User: My target is a PadR family transcriptional regulator from a Candidatus Bathyarchaeota archaeon, and my binder is an antibody Fv.

Target sequence: MDLLILVEISRTPLISGYDIIVAFQRKFNLFISPGTVYSTLYRLERDGLIRGEERKRKRVYILTSKGEEFVRRISILQENFNFILSKILVKAR

Starting design: VH: QVQLQESGGGLVNLGGSMTLSCVASGFTLSYYTESWVRQTPEKTLELVAAINEYGDTTYYPDTLKGRVTISRDNAKKTLYLQMSSLNFEDTALYYCARRKYLSRYLTYWGQGTTVTVSS VL: DIELTQSPPSLPVSLGDQVSISCRSSQSHENSNGYTLVHWYLQKPGQSPKLVIYKTFLQASGVPDRFSGSGSGTDFTLKISRVAAEDLGLYFCSQLYRGSITFGSGTKLEIK

Predicted starting complex, target first:
Amino acid sequence: MDLLILVEISRTPLISGYDIIVAFQRKFNLFISPGTVYSTLYRLERDGLIRGEERKRKRVYILTSKGEEFVRRISILQENFNFILSKILVKAR
Amino acid sequence: QVQLQESGGGLVNLGGSMTLSCVASGFTLSYYTESWVRQTPEKTLELVAAINEYGDTTYYPDTLKGRVTISRDNAKKTLYLQMSSLNFEDTALYYCARRKYLSRYLTYWGQGTTVTVSS
Amino acid sequence: DIELTQSPPSLPVSLGDQVSISCRSSQSHENSNGYTLVHWYLQKPGQSPKLVIYKTFLQASGVPDRFSGSGSGTDFTLKISRVAAEDLGLYFCSQLYRGSITFGSGTKLEIK
Repeated sequence: MDLLILVEISRTPLISGYDIIVAFQRKFNLFISPGTVYSTLYRLERDGLIRGEERKRKRVYILTSKGEEFVRRISILQENFNFILSKILVKAR
Repeated sequence: QVQLQESGGGLVNLGGSMTLSCVASGFTLSYYTESWVRQTPEKTLELVAAINEYGDTTYYPDTLKGRVTISRDNAKKTLYLQMSSLNFEDTALYYCARRKYLSRYLTYWGQGTTVTVSS
Repeated sequence: DIELTQSPPSLPVSLGDQVSISCRSSQSHENSNGYTLVHWYLQKPGQSPKLVIYKTFLQASGVPDRFSGSGSGTDFTLKISRVAAEDLGLYFCSQLYRGSITFGSGTKLEIK
């Protein structure tokens, strides 16, 4: 859940919790309770991965540099894993 | 801990060519978009060229297209800039600069190398 | 392309003053999400530019709390609540859009 929310905020800076819920339903056909999304947003902000700002009577979010680093580390791990698999699969032929 | 060192600047003749290089140190992975940014004598900052982390996508301003080439050698951790048909407006301090993956701002800047175009 | 216009181009100050530097974008990037983020750099004499504020609001690592950023749409502001000698120099705003980075025209913060 945390990574999906962080990636969505990364792609759409200044997104609201409501827009995240709508995006998950439209993009991934995922029906996640609003309570789950908002409790996750609270934890991510408390942990310093996102920053909330009030805009036009709704709260919107951006990734901090800590949040960017978190997403980058996962992306690097995925690329390293894919590289290792390509070496193994080529040799196994 | 990331350090960027430019080299290859100096005095060049009007209409000549130059090659600048930028070597990265204190860094183990090549997950950065890399750029050349120049500062004119009037202190204006301009993007000269950018290249993605894989080296397969480049960007050049319209005013520089056709005489500028950016390239990278990830094994040597080196970024290159080639310019031709140099004119007086190319006199500037040239920086290499990097942004982290997912970032839209330049986190790392080198010390710069000066290019002076003379007749 | 995008043009970033800063004002004032020169800002004479006394130490301890509160100051504001303005950055205006020629276009809003509403096509993707209706929001634009601006980044601020300080270049001290003889040094490379260094990031001060990123994503309009966020202080870069090691930047004092007296620096703050605000703005939306096409209008953005950098504020310094109590100018120190180490804050003097040349300030640039910037935006990245479709792989292109544009820098503002610059604002020189200097002693009266």

What does the site look like?

Expert: It spans a helical face, neighboring strands and a loop. All structures and binding effects here are computed predictions, not experimental findings. H: and L: mark the binder's heavy and light chains, target residues have no prefix, and numbering is sequential along each chain.

CDR-H3 meets the helix at E68, V71 and R72. The light chain covers T64 and S65, strand residues R51, E53, I62 and L63, and P13 in the loop.

User: Do Y to V at position H:105, Y to E at L:35 and Y to L at L:54 leave binding better or worse?

Expert: Far worse, by prediction, so the start remains the running best. H:Y105 hydrogen-bonds to E68 and framework residue L:Y54 to S65, while L:Y35 grazes P13. The variant cannot be placed reliably, perhaps because valine and leucine lack the hydroxyls for those bonds.

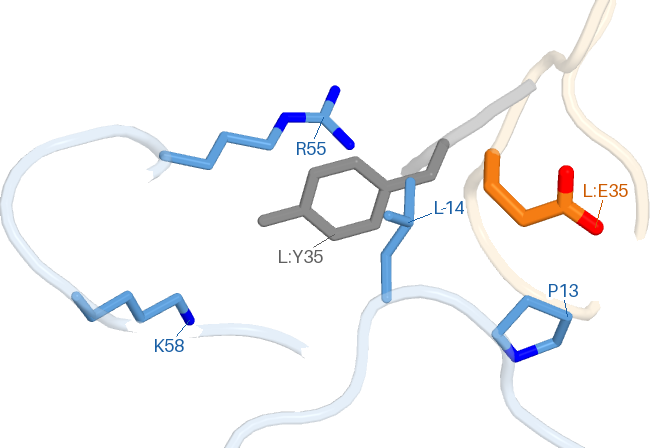
Y to E at L:35 near P13, L14 and R55, with the old side chain gray, the new one orange and target residues blue. These views use one predicted model apiece and draw its polar contacts as dashes; the text counts only contacts that most of the models share.

User: Is the variant with K to G at H:100, L to Y at H:102 and Y to W at H:105 a better binder?

Expert: No, it is predicted to be much poorer. The original residues rest against R72, V71 and E68, respectively. The new arrangement is uncertain; glycine may loosen the loop, or the larger rings may crowd the helix.

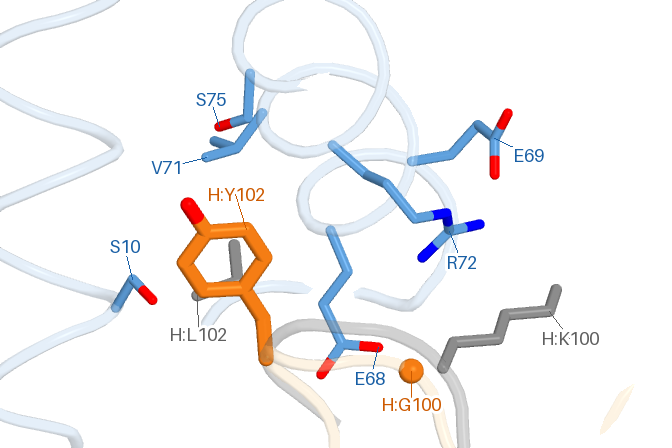
K to G at H:100 and L to Y at H:102, overlaid on the earlier pose near V71 and R72.

User: Are K to Y at H:100 and S to R at H:103 likely to make the binder stickier?

Expert: No, the model makes it far less sticky, with no dependable placement. H:K100 sits near the similarly charged R72, and H:S103 hydrogen-bonds to E68. Arginine could pair with glutamate in principle, but may be too long here.

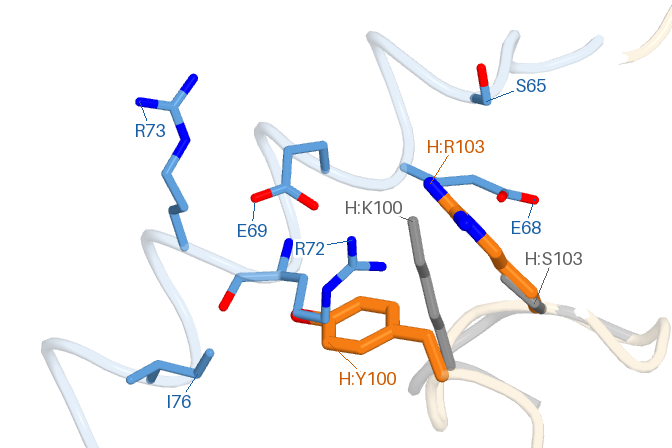
K to Y at H:100 and S to R at H:103, overlaid on the earlier pose near E68 and R72.

User: Tell me whether Y to W at position H:101 leaves binding better or worse.

Expert: Better, in the prediction, and this variant becomes the running best. Tyrosine lay against R72. Tryptophan keeps that contact, reaches S75 and adds a backbone hydrogen bond with R72. Its broader ring probably covers the helix more fully.

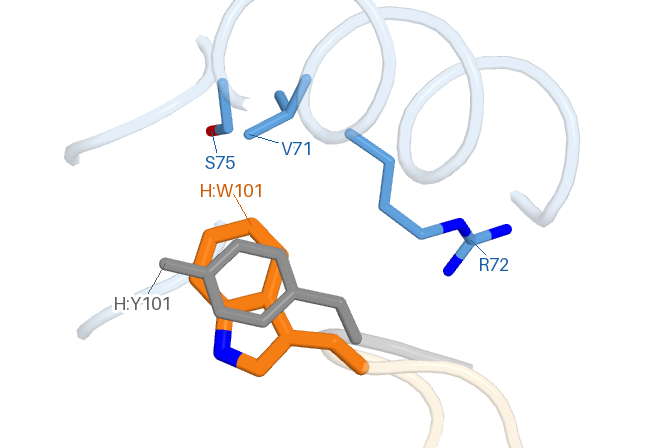
Y to W at H:101 beside V71, R72 and S75.

User: Does L to D at position H:29 give a better binder than the running best?

Expert: No, they are predicted to be on par, and the substitution is not kept. Neither residue touches the target consistently, which may be why the added charge matters little.

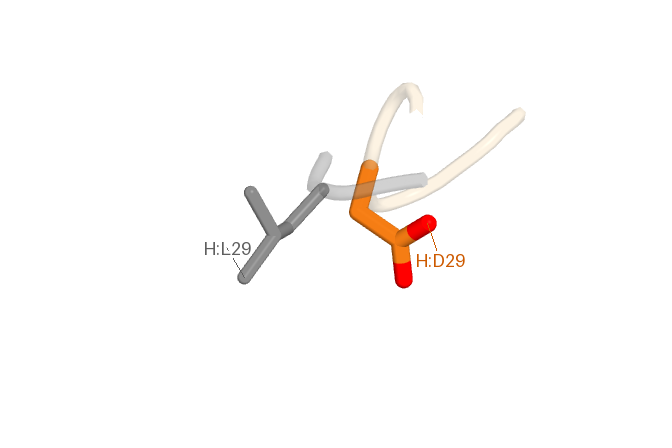
L to D at H:29, with no target residue near enough to draw.

User: Would Y to K at L:35 with F to Y at L:57 make it stickier?

Expert: No, it is expected to be much less sticky. In the running best, L:Y35 leans on L14 and R55, and L:F57 on E53. Lysine might repel R55, but with no trustworthy structure, neither substitution can be singled out.

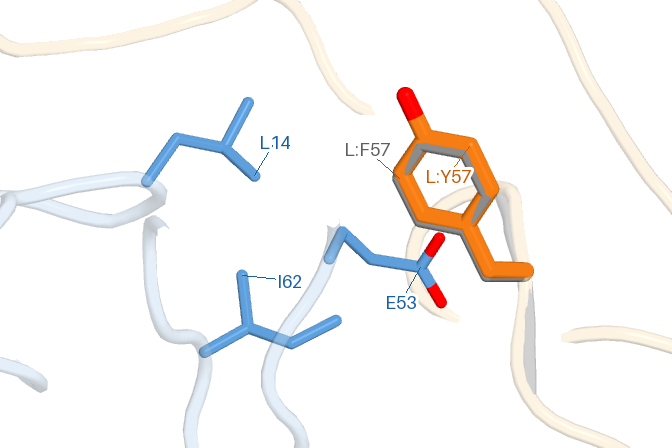
F to Y at L:57, superimposed on the earlier pose near L14, E53 and I62.

User: Is binding better or worse with Y to S at H:54, Y to Q at L:35 and F to P at L:57?

Expert: Far worse, as modelled. H:Y54 only brushes E79, but the light-chain rings cover L14, R55 and E53. The new contacts are unclear; lost aromatic surface or a proline-distorted CDR-L2 could be responsible.

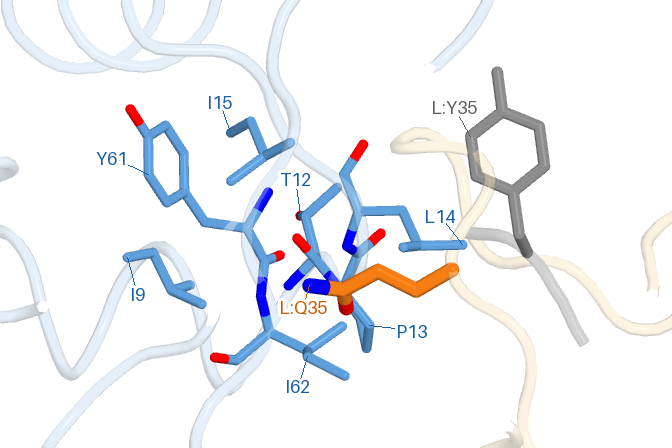
Y to Q at L:35, superimposed on the earlier pose near P13 and L14.

User: Is the version with G to F at L:34 and L to T at L:58 a better binder?

Expert: No, it is computed to be far poorer and finds no convincing position. L:G34 has no lasting contact, while L:L58 nestles against R51, I62 and T64. Threonine may fill that patch poorly, or phenylalanine may strain CDR-L1.

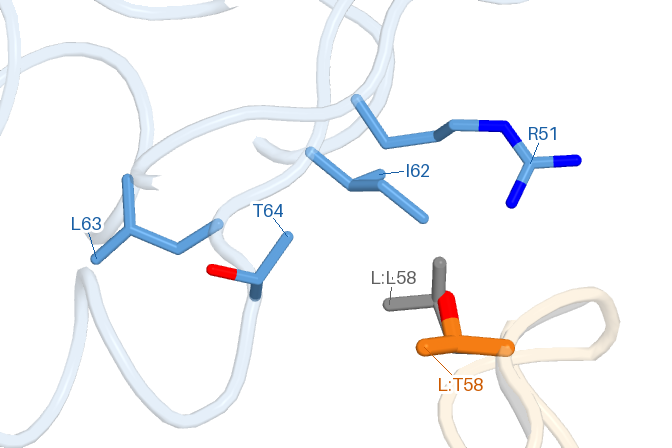
L to T at L:58, overlaid on the earlier pose near R51, I62 and T64.

User: Are Y to T at H:31 and L to I at L:37 likely to add stickiness?

Expert: No, predicted binding is about unchanged, so neither is kept. Threonine gives up tyrosine's contact with I76, while isoleucine retains P13 and adds L14. Elsewhere, H:R104 gains packing with P13 and a hydrogen bond to the S10 backbone, but H:S103 loses its bond to R72. These changes plausibly cancel.

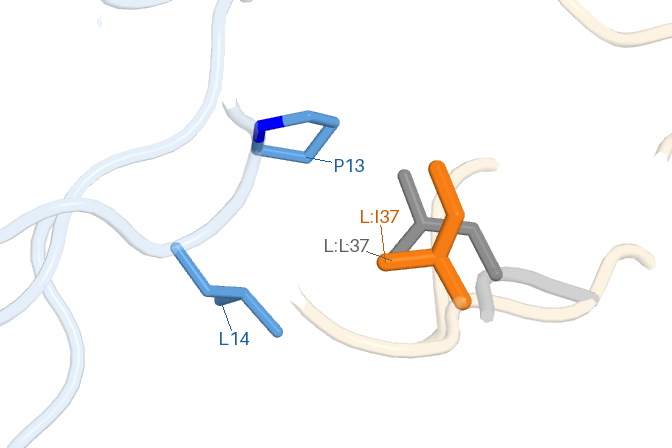
L to I at L:37 beside P13 and L14.

User: Tell me whether K to Y at position H:100, alone, is better or worse.

Expert: Far worse for predicted binding. In the running best, lysine lies along R72 and, despite that nearby positive charge, forms a salt bridge with E69. The tyrosine variant has no reliable placement, perhaps owing to the ring's bulk or the lost bridge.

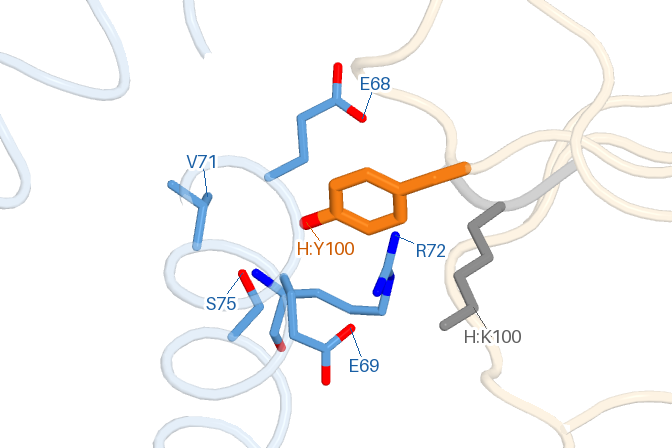
K to Y at H:100 near E68, E69 and R72.

User: Do K to W at H:100 and Y to N at H:105 make a better binder?

Expert: No, a much poorer one is predicted, with uncertain geometry. Another large ring replaces the lysine beside E69 and R72, and asparagine may be too short to reproduce tyrosine's packing and hydrogen bond with E68.

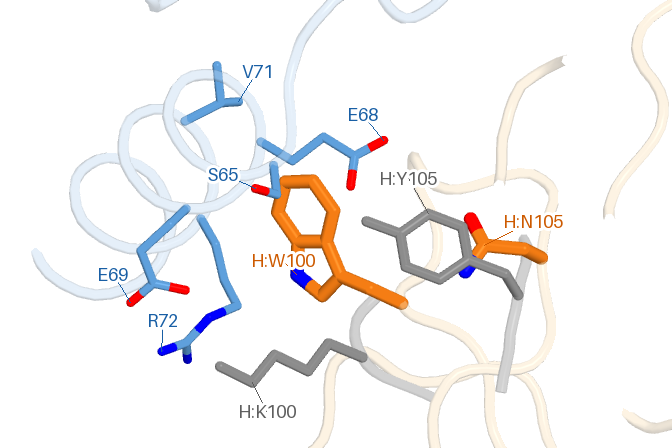
K to W at H:100 and Y to N at H:105 near E68, E69 and R72.

User: Should Y to N at H:31, Y to D at L:35 and Y to L at L:54 make it stickier?

Expert: No, it is modelled as less sticky. H:N31 loses I76, and L:D35 loses L14 and R55. L:L54 merely skims S65, where tyrosine hydrogen-bonded and also covered T64. Packing of H:Y105 on E68 and L:L58 on T64 disappears too, suggesting a general loosening.

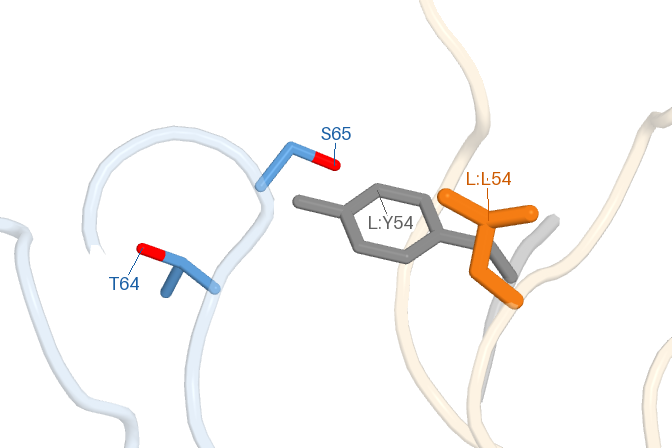
Y to L at L:54 beside T64 and S65.

User: Do Y to R at H:31, K to P at H:100 and T to N at L:56 leave binding better or worse?

Expert: Better, by prediction, and all three enter the running best. H:R31 trades I76 for a faint contact with the oppositely charged E79. H:P100 stays against R72, shedding both the like-charge pairing and the E69 bridge. L:N56 just reaches R55, whereas threonine had no regular partner.

Nearby, L:K55 and L:F57 gain I62, while L:Y35 leaves R55 and L:L58 leaves I62 and T64. No substitution can take sole credit, but the bridge appears dispensable, making bulk the likelier problem for aromatics at H:100.

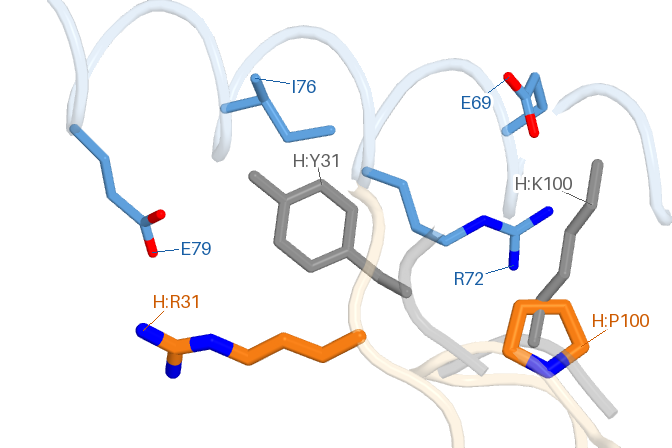
K to P at H:100 and Y to R at H:31 near E69, R72, I76 and E79.

User: Is the variant with Y to I at L:35 and K to N at L:55 a better binder?

Expert: Yes, it is the better predicted binder and becomes the running best. Isoleucine preserves the hydrophobic contact with L14. Asparagine loses lysine's salt bridge to E68 but still touches I62 and hydrogen-bonds to the L63 backbone. L:N33 gains a hydrogen bond to the P13 backbone, which may help, though the contacts do not fully explain the improvement.

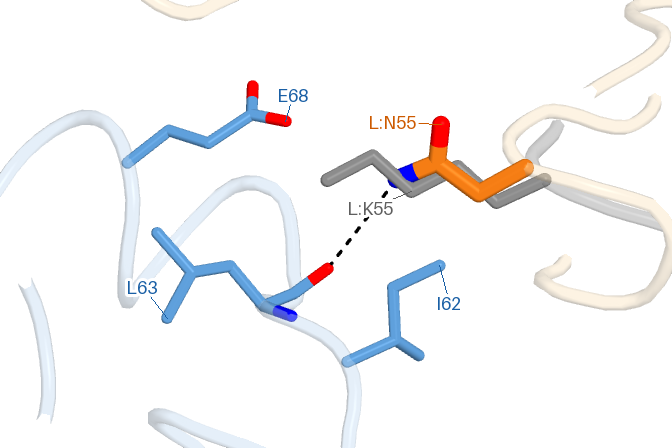
K to N at L:55 beside I62, L63 and E68.

User: Are S to F at H:30 and N to L at L:55 likely to make it stickier?

Expert: No, it is expected to be far less sticky, and no clear complex emerges. H:S30 lightly touches R72 and I76, where phenylalanine might be crowded. Leucine's side chain also cannot supply asparagine's hydrogen bond to L63.

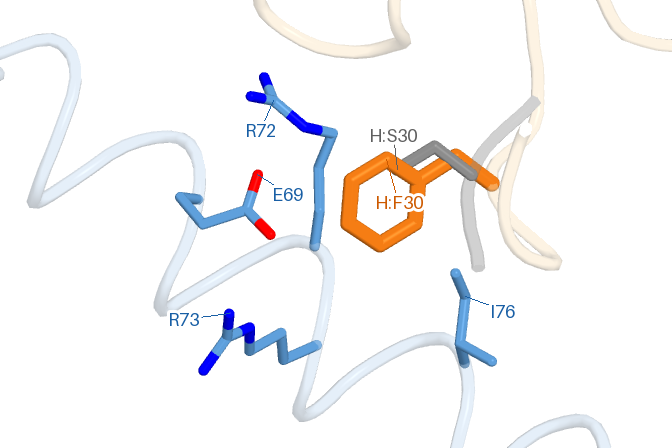
S to F at H:30 near R72, R73 and I76.

User: Which design is best overall, and what does this target want?

Expert: The best carries H:R31, H:P100, H:W101, L:I35, L:N55 and L:N56. It is predicted to bind far better than the start, with a confidently modelled interface.

Final design: VH: QVQLQESGGGLVNLGGSMTLSCVASGFTLSRYTESWVRQTPEKTLELVAAINEYGDTTYYPDTLKGRVTISRDNAKKTLYLQMSSLNFEDTALYYCARRPWLSRYLTYWGQGTTVTVSS VL: DIELTQSPPSLPVSLGDQVSISCRSSQSHENSNGITLVHWYLQKPGQSPKLVIYNNFLQASGVPDRFSGSGSGTDFTLKISRVAAEDLGLYFCSQLYRGSITFGSGTKLEIK

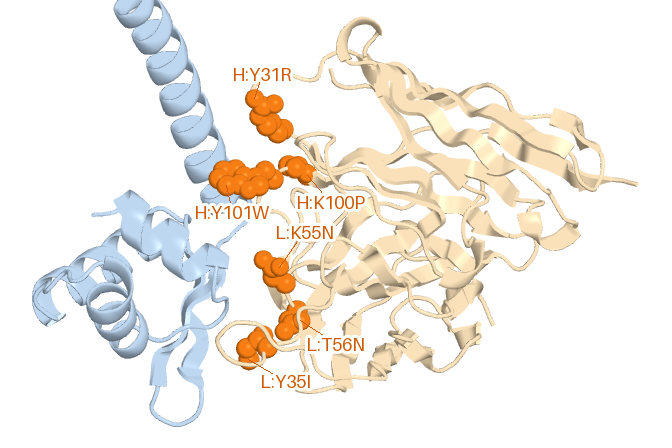
The final complex, with the target pale blue, the binder pale orange and side chains changed from the start as orange spheres.

Along the helix, the predictions favor a broad aromatic at H:101 over V71, R72 and S75, flanked by compact proline at H:100 and hydrophobic leucine at H:102. Hydroxyls at H:103 and H:105 bond to E68, and H:R31 forms a salt bridge with E79 in the final model.

On the light chain, they favor tyrosine at L:54 for S65, a hydrogen-bond donor at L:55 for the L63 backbone, and nonpolar side chains at L:35, L:37, L:57 and L:58 across the loop and strands.

The clearest thing to avoid is tyrosine at H:100. Tryptophan there, charge at L:35, leucine at L:54 or L:55, and replacing H:Y105 also look unfavorable, though that evidence comes only from combined substitutions.